Q: What surface of the target does the binder cover?

The target is a bacterial 8-oxo-dGTP diphosphatase: MAEKTIIQVAAGLIKKDQRYLITKRPAGVHLAGFWEFPGGKRETGESLEECLQRELKEELGIDITHGSPFHMIRHEYPEKLVELHFFCCTIQSGEPQALGCEEWRWVTPKELTEFEFPPADRPIIDMLQQQSERNKQDARNGQTTRPQPKSKPEA

The starting design is an 81-residue minibinder: MLSEEERLEKLRKLFEEGGGAPELKKELEELMEMVKDNPEARQKGEHIIFLPYYERAGATPEETLEQIIKDLEAIKEILSQ

Here is the predicted structure of the unmutated complex.
């Protein structure tokens, strides 16, 4: 049997002022009108980070910071293996425009439950909400990671 | 209260006819509740709830619907055993 094709998708958890950027799925696809974290399919010859930059420029007209890996969801279909890679990032330049989505919003982690997301996104939403609650707990208790002296980069 | 078969048929029609997000989300959640205790059926249900990733990975709407129909039929068969 031939090996299954592996398809990689990059998605951005784009954060600004404790809010995340979400986009509404356009007409003409299944689950039109549901919300999602923006991104798209990796093309031949690009890295996942390059893919995310390209997709966000095309869809929203923004340039993002170098993303850091957050989480990966892998799902196997009979003919292909799909990997969805989520990256945490912020906007480096530009402001969101609805160029390839029906609508966009900045939402807090708490507000995410007010939007209709596909059930498949539930784990990511839970992670963002849990992270937000831990940050609030740490601030309320006065707890921060005790500062560790870190070497400054050498000139 | 809809039977399992009636719920599966409703979900199939929602995908075929393009039902609205709140109704479709409700029926997807009912599907996962329906299959939660049957691992084989649950696997098929997961194919359906991961549909947006399948489309984002390049599946056409037609390919996606074909996969959904296969998964719904498999669930129907598994649960009827």
């Amino acid at each position: 049997m031939a090996e299954k094709t592996i398809i990689q998708v990059a998605a951005g958890l784009i954060k600004k002022d404790q809010r995340y950027l979400i986009t509404k799925r356009p007409a003409g696809v299944h689950l039109a009108g549901f919300w999602e974290f923006p991104g798209g399919k990796r093309e031949t010859g690009e890295s996942l980070e390059e893919c995310l930059q390209r997709e966000l420029k095309e869809e929203l007209g923004i340039d993002i910071t170098h993303g850091s890996p957050f989480h990966m969801i892998r799902h196997e279909y009979p003919e292909k293996l799909v990997e969805l890679h989520f990256f945490c990032c912020t906007i480096q330049s530009g402001e969101p425009q609805a160029l390839g989505c029906e609508e966009w919003r900045w939402v807090t982690p708490k507000e995410l439950t007010e939007f209709e997301f596909p059930p498949a996104d539930r784990p990511i939403i839970d992670m963002l909400q849990q992270q937000s609650e831990r940050n609030k707990q740490d601030a309320r208790n006065g707890q921060t990671t005790r500062p560790q002296p870190k070497s400054k980069p050498e000139a | 209260m809809l039977s399992e078969e009636e719920r599966l048929e409703k979900l199939r029609k929602l995908f075929e006819e393009g039902g609205g997000a709140p109704e479709l989300k409700k029926e997807l959640e009912e599907l996962m509740e329906m299959v939660k205790d049957n691992p084989e059926a649950r696997q098929k249900g997961e194919h359906i709830i991961f549909l947006p990733y399948y489309e984002r990975a390049g599946a056409t709407p037609e390919e996606t619907l074909e996969q959904i129909i296969k998964d719904l039929e498999a669930i129907k068969e598994i649960l009827s055993q």

A: It spans a strand surface that includes the target's I7, V9, H75, Y77 and V82, a loop carrying H30 and L31, nearby F34, and the stretch from E116 to D121. The binder's third helix lies across the middle, flanked by its second and fourth. All structures and binding effects here are predicted by computer, not measured in a laboratory.

Q: Taking that design as the baseline, in which direction do K25D and A57S push binding?

A: Downward, in the prediction. The binder's K25, on helix 2, forms a salt bridge with the target's E116, and aspartate replaces that attraction with a like charge. On helix 3, S57 still rests against the target's I7 and V82 and adds hydrogen bonds to K41 and K80. Charge repulsion is a plausible cause, but neither mutation is tested alone.

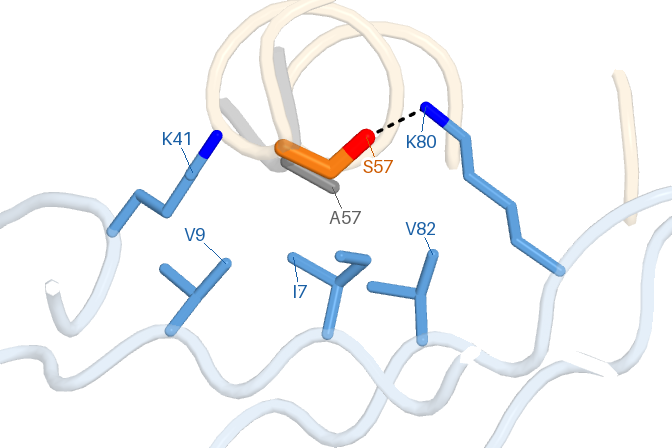
A57S near the target's I7, K41, K80 and V82, with the old side chain gray, the new one orange and target residues blue. Here and below, any dashes link polar atoms that lie close in one sampled model; the discussion ignores those that don't recur across predictions.

Q: What is the binding consequence of H47R with E55F?

A: Reduced binding is predicted. Both sit on helix 3. Arginine keeps the backbone hydrogen bond to the target's Y77 but loses histidine's packing on H75 and Y77 and its bond to the E76 backbone. Phenylalanine still touches the target's H30, yet cannot reproduce glutamate's salt bridge to R25 or its hydrogen bond to the H30 backbone. Either loss could matter.

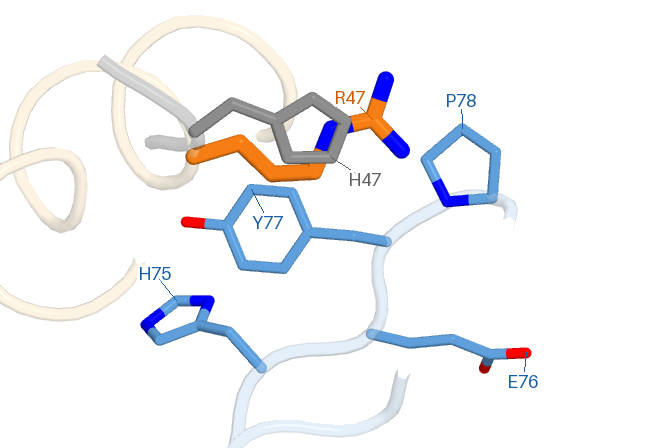
H47R beside the target's H75, E76 and Y77.

Q: Is the F50H, R56A mutant worth synthesizing if I want tighter binding?

A: Likely yes, as it is predicted to bind better, and it becomes the baseline. On helix 3, H50 retains contact with the target's H75, Y77 and A120 but leaves I73. A56 keeps touching the target's V9 while giving up arginine's salt bridge to E36 and hydrogen bond to the F37 backbone. These lost contacts do not explain the gain, and neither mutation can take sole credit.

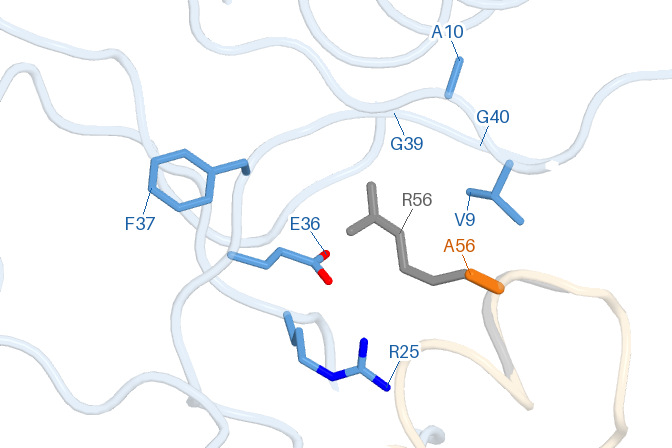
R56A with the target's V9, E36 and F37.

Q: Is the effect of A57F on affinity positive, negative or null?

A: Strongly negative, as modelled. Alanine fits against the target's I7 and V82, and phenylalanine reaches K80 as well. However, the binder's H47 loses its contacts with H75, E76 and Y77 along the target's strand. The ring probably needs more room than the site offers and shifts the binder.

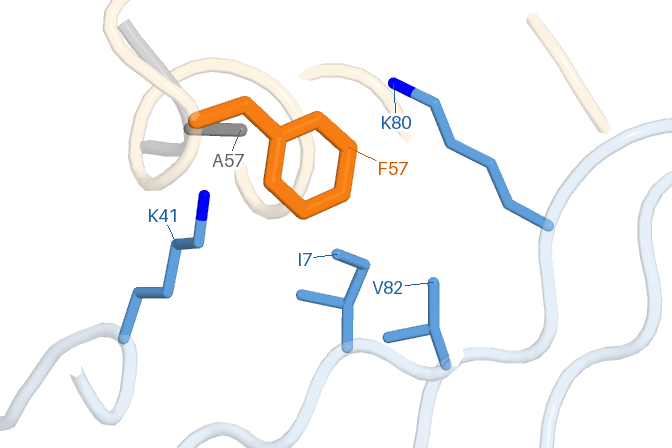
A57F near the target's I7, K80 and V82, with the old binder laid onto the new pose.

Q: Is the H47N mutant worse at binding than the baseline?

A: No, it is predicted to be better, and it is carried forward. Asparagine preserves the packing and backbone hydrogen bond with the target's Y77. It trades histidine's packing on H75 and bond to the E76 backbone for a hydrogen bond to H75. A compact amide seems well matched to this partly polar strand.

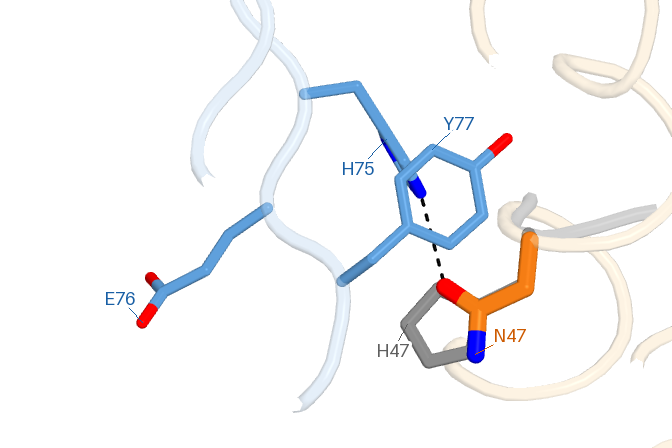
H47N beside the target's H75, E76 and Y77.

Q: Does L24E improve binding?

A: No, it makes predicted binding much worse. The binder's L24, on helix 2, lies against the target's L31 and F34. Glutamate retains only L31, and the binder's L51 loses its contact with that leucine too. Placing a charge against a hydrophobic patch is probably costly.

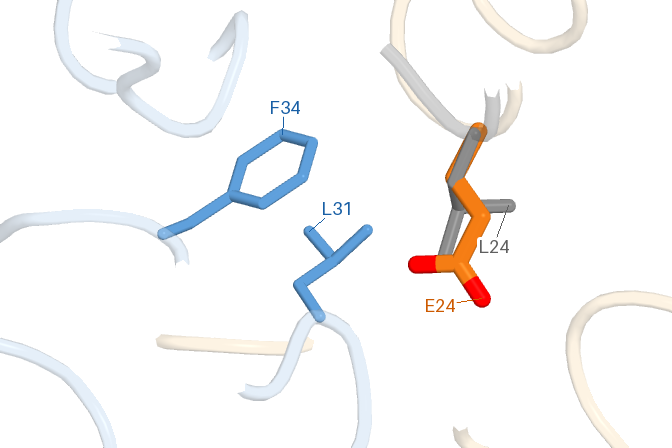
L24E with the target's L31 and F34.

Q: Which way does L51A push binding?

A: Nowhere; predicted binding stays about level, and the baseline keeps leucine. Alanine at this helix 3 position loses the target's L31 and only grazes Y77. Meanwhile the binder's F15 meets L31 and its E55 meets the target's V29, which may compensate.

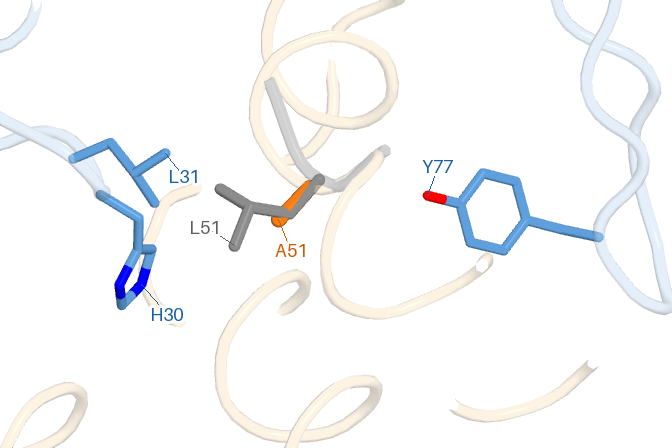
L51A near the target's H30, L31 and Y77.

Q: How would you summarise the consequence of E29L with L51Y?

A: Greatly reduced binding, by prediction. On helix 2, E29L exchanges a salt bridge with the target's R122 for packing on P119. Tyrosine keeps the target's L31, adds H30 and hydrogen-bonds to the L31 backbone, but the binder's N47 loses hold of Y77. The missing salt bridge or a shift caused by the larger ring could be responsible.

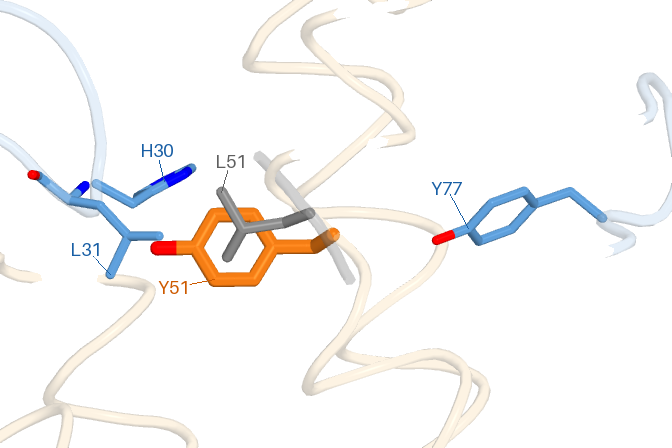
L51Y near the target's H30, L31 and Y77.

Q: Is I49Y with Y54W worth making for tighter binding?

A: No, it is expected to bind far worse. Both enlarge helix 3 residues. Y49 keeps isoleucine's contact with the target's P119, bonds to its backbone and reaches A120. W54 stays on the target's Y77 and K80 but loses tyrosine's packing and hydrogen bond with E79. The contacts leave so large a drop unexplained, though the added bulk may fit poorly.

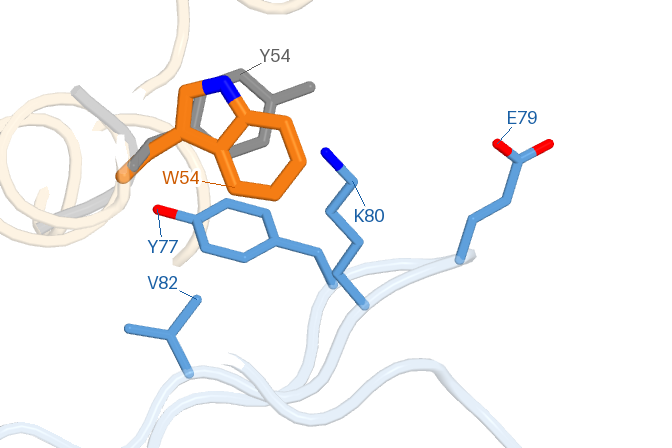
Y54W with the target's Y77, E79 and K80.

Q: Is the effect of A21P with Y54L positive, negative or null?

A: Positive in the model, so both join the baseline. On helix 2, proline keeps alanine's contacts with the target's F34 and E116 and adds G33. Its ring may also usefully stiffen the backbone. Leucine holds the target's Y77 and K80 while losing E79, which suggests that the E79 bond is dispensable. How the two mutations share the gain is unknown.

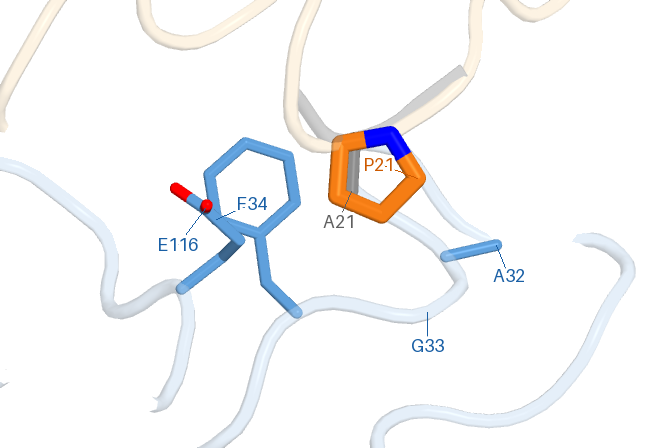
A21P against the target's G33, F34 and E116.

Q: Does the A56G, A57D mutant bind worse than the baseline?

A: Yes, far worse in the prediction. Glycine loses the target's V9 and merely brushes K41. Aspartate keeps I7 and gains a salt bridge with K80, but loses V82 and the backbone bond to K41. The binder's I49, L51 and Y53 also shed contacts. Glycine may loosen the helix, and a carboxylate may sit badly beside hydrophobic residues, but their effects cannot be separated.

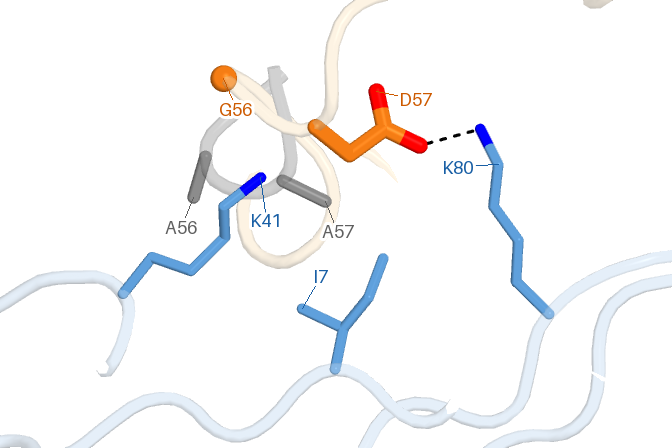
A57D and A56G near the target's I7, K41 and K80, with the old binder laid onto the new pose.

Q: Does L54V improve binding?

A: No, it lowers predicted binding. Valine touches the target's Y77 but no longer reaches K80, and the binder's H50 loses its backbone bond to Y77. Leucine's extra length probably helps it span both residues, and valine is also less suited to a helix.

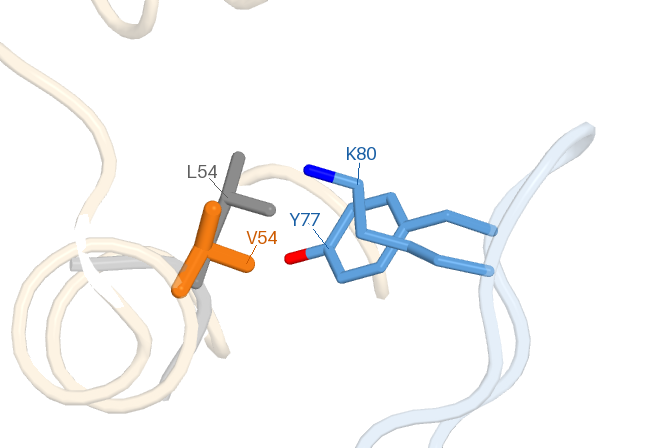
L54V with the target's Y77 and K80.

Q: In which direction does E55P move binding?

A: Sharply downward, as computed, and the complex is too uncertain to assign new contacts. Proline cannot supply glutamate's salt bridge to the target's R25 or its side-chain bond to the H30 backbone. It may also distort helix 3, so the result need not reflect charge alone.

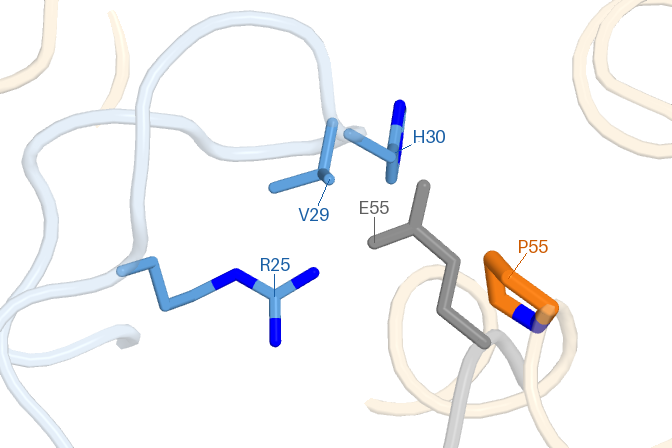
E55P near the target's R25, V29 and H30.

Q: What do N47I and P61A together mean for binding?

A: Much weaker predicted binding. Isoleucine still packs on the target's Y77 but loses the hydrogen bonds to H75 and Y77, although the binder's H50 picks up one to H75. On helix 4, A61 retains proline's backbone bond to the target's H30. The visible losses point toward position 47, but removing proline's rigidity could contribute.

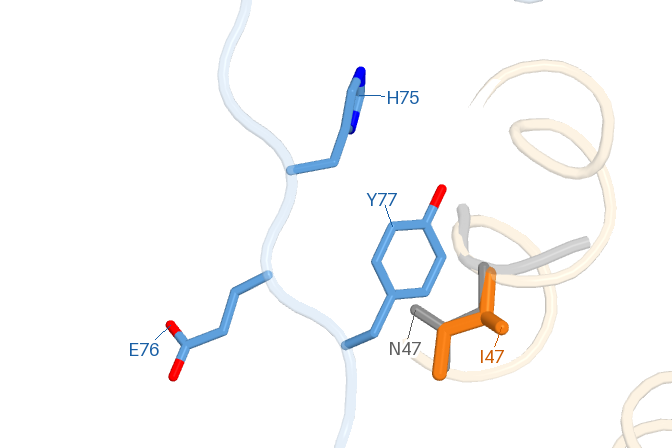
N47I beside the target's H75, E76 and Y77.

Q: Would L28K with N47S be worth synthesizing for tighter binding?

A: No, it is predicted to bind much worse, with no reliable placement on the target. In the baseline, L28 on helix 2 covers the target's P119, while N47 links H75 and Y77. Lysine brings charge to a nonpolar contact, and serine may be too short to stand in for asparagine, though both explanations are tentative.

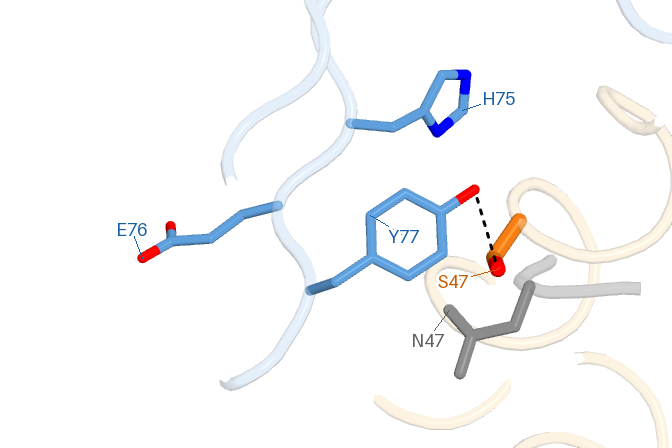
N47S near the target's H75, E76 and Y77.

Q: Is the effect of A56V on affinity positive, negative or null?

A: Negative, according to the prediction. Valine keeps alanine's contact with the target's V9 and adds G40, so lost packing is not the explanation. Its branched side chain may crowd the site or suit the helix less well.

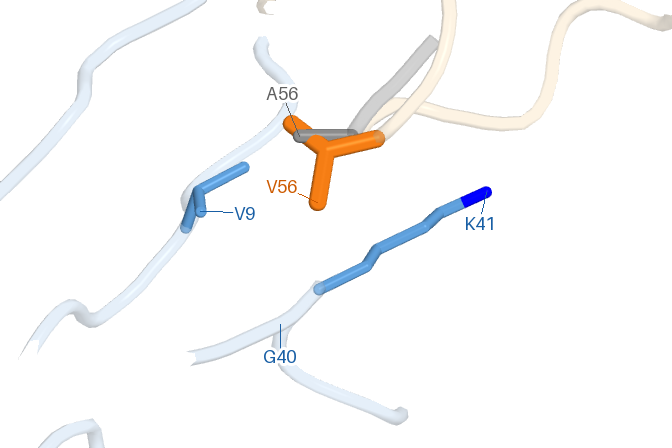
A56V with the target's V9, G40 and K41.

Q: Which design comes out best overall?

A: The one carrying A21P, H47N, F50H, Y54L and R56A. It is predicted to bind far better than the start, with a confidently modelled interface.

Its sequence is: MLSEEERLEKLRKLFEEGGGPPELKKELEELMEMVKDNPEARQKGENIIHLPYLEAAGATPEETLEQIIKDLEAIKEILSQ

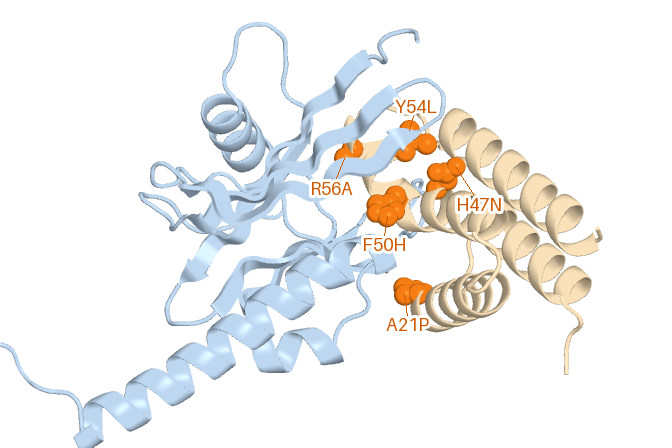
The whole final complex, with the target pale blue, the binder pale orange and the side chains that differ from the start as orange spheres.

Q: What does this target want from a binder?

A: The predictions favor a close-fitting helix 3. That means asparagine at 47 to bond with the target's H75 and Y77, leucine at 54 across Y77 and K80, and alanines at 56 and 57 against V9, I7 and V82. Glutamate at 55 pairs with the target's R25, although no mutant isolates its charge. H50, like L54 and A56, is favored as part of a pair, while position 51 tolerates alanine. The binder's Y53 bonds to the target's A120 and D121, and helix 4 rests on H30, but their importance is largely untested.

On helix 2, the predictions favor hydrophobic L24 against the target's L31 and F34. P21 beside F34, K25 opposite E116 and L28 on P119 are also worth keeping, on evidence from double mutants only.

They disfavor charge at 24, proline at 55, valine at 54 or 56 and a large ring at 57. Extra contacts alone are a poor guide, since several mutants gain them and still lose predicted affinity.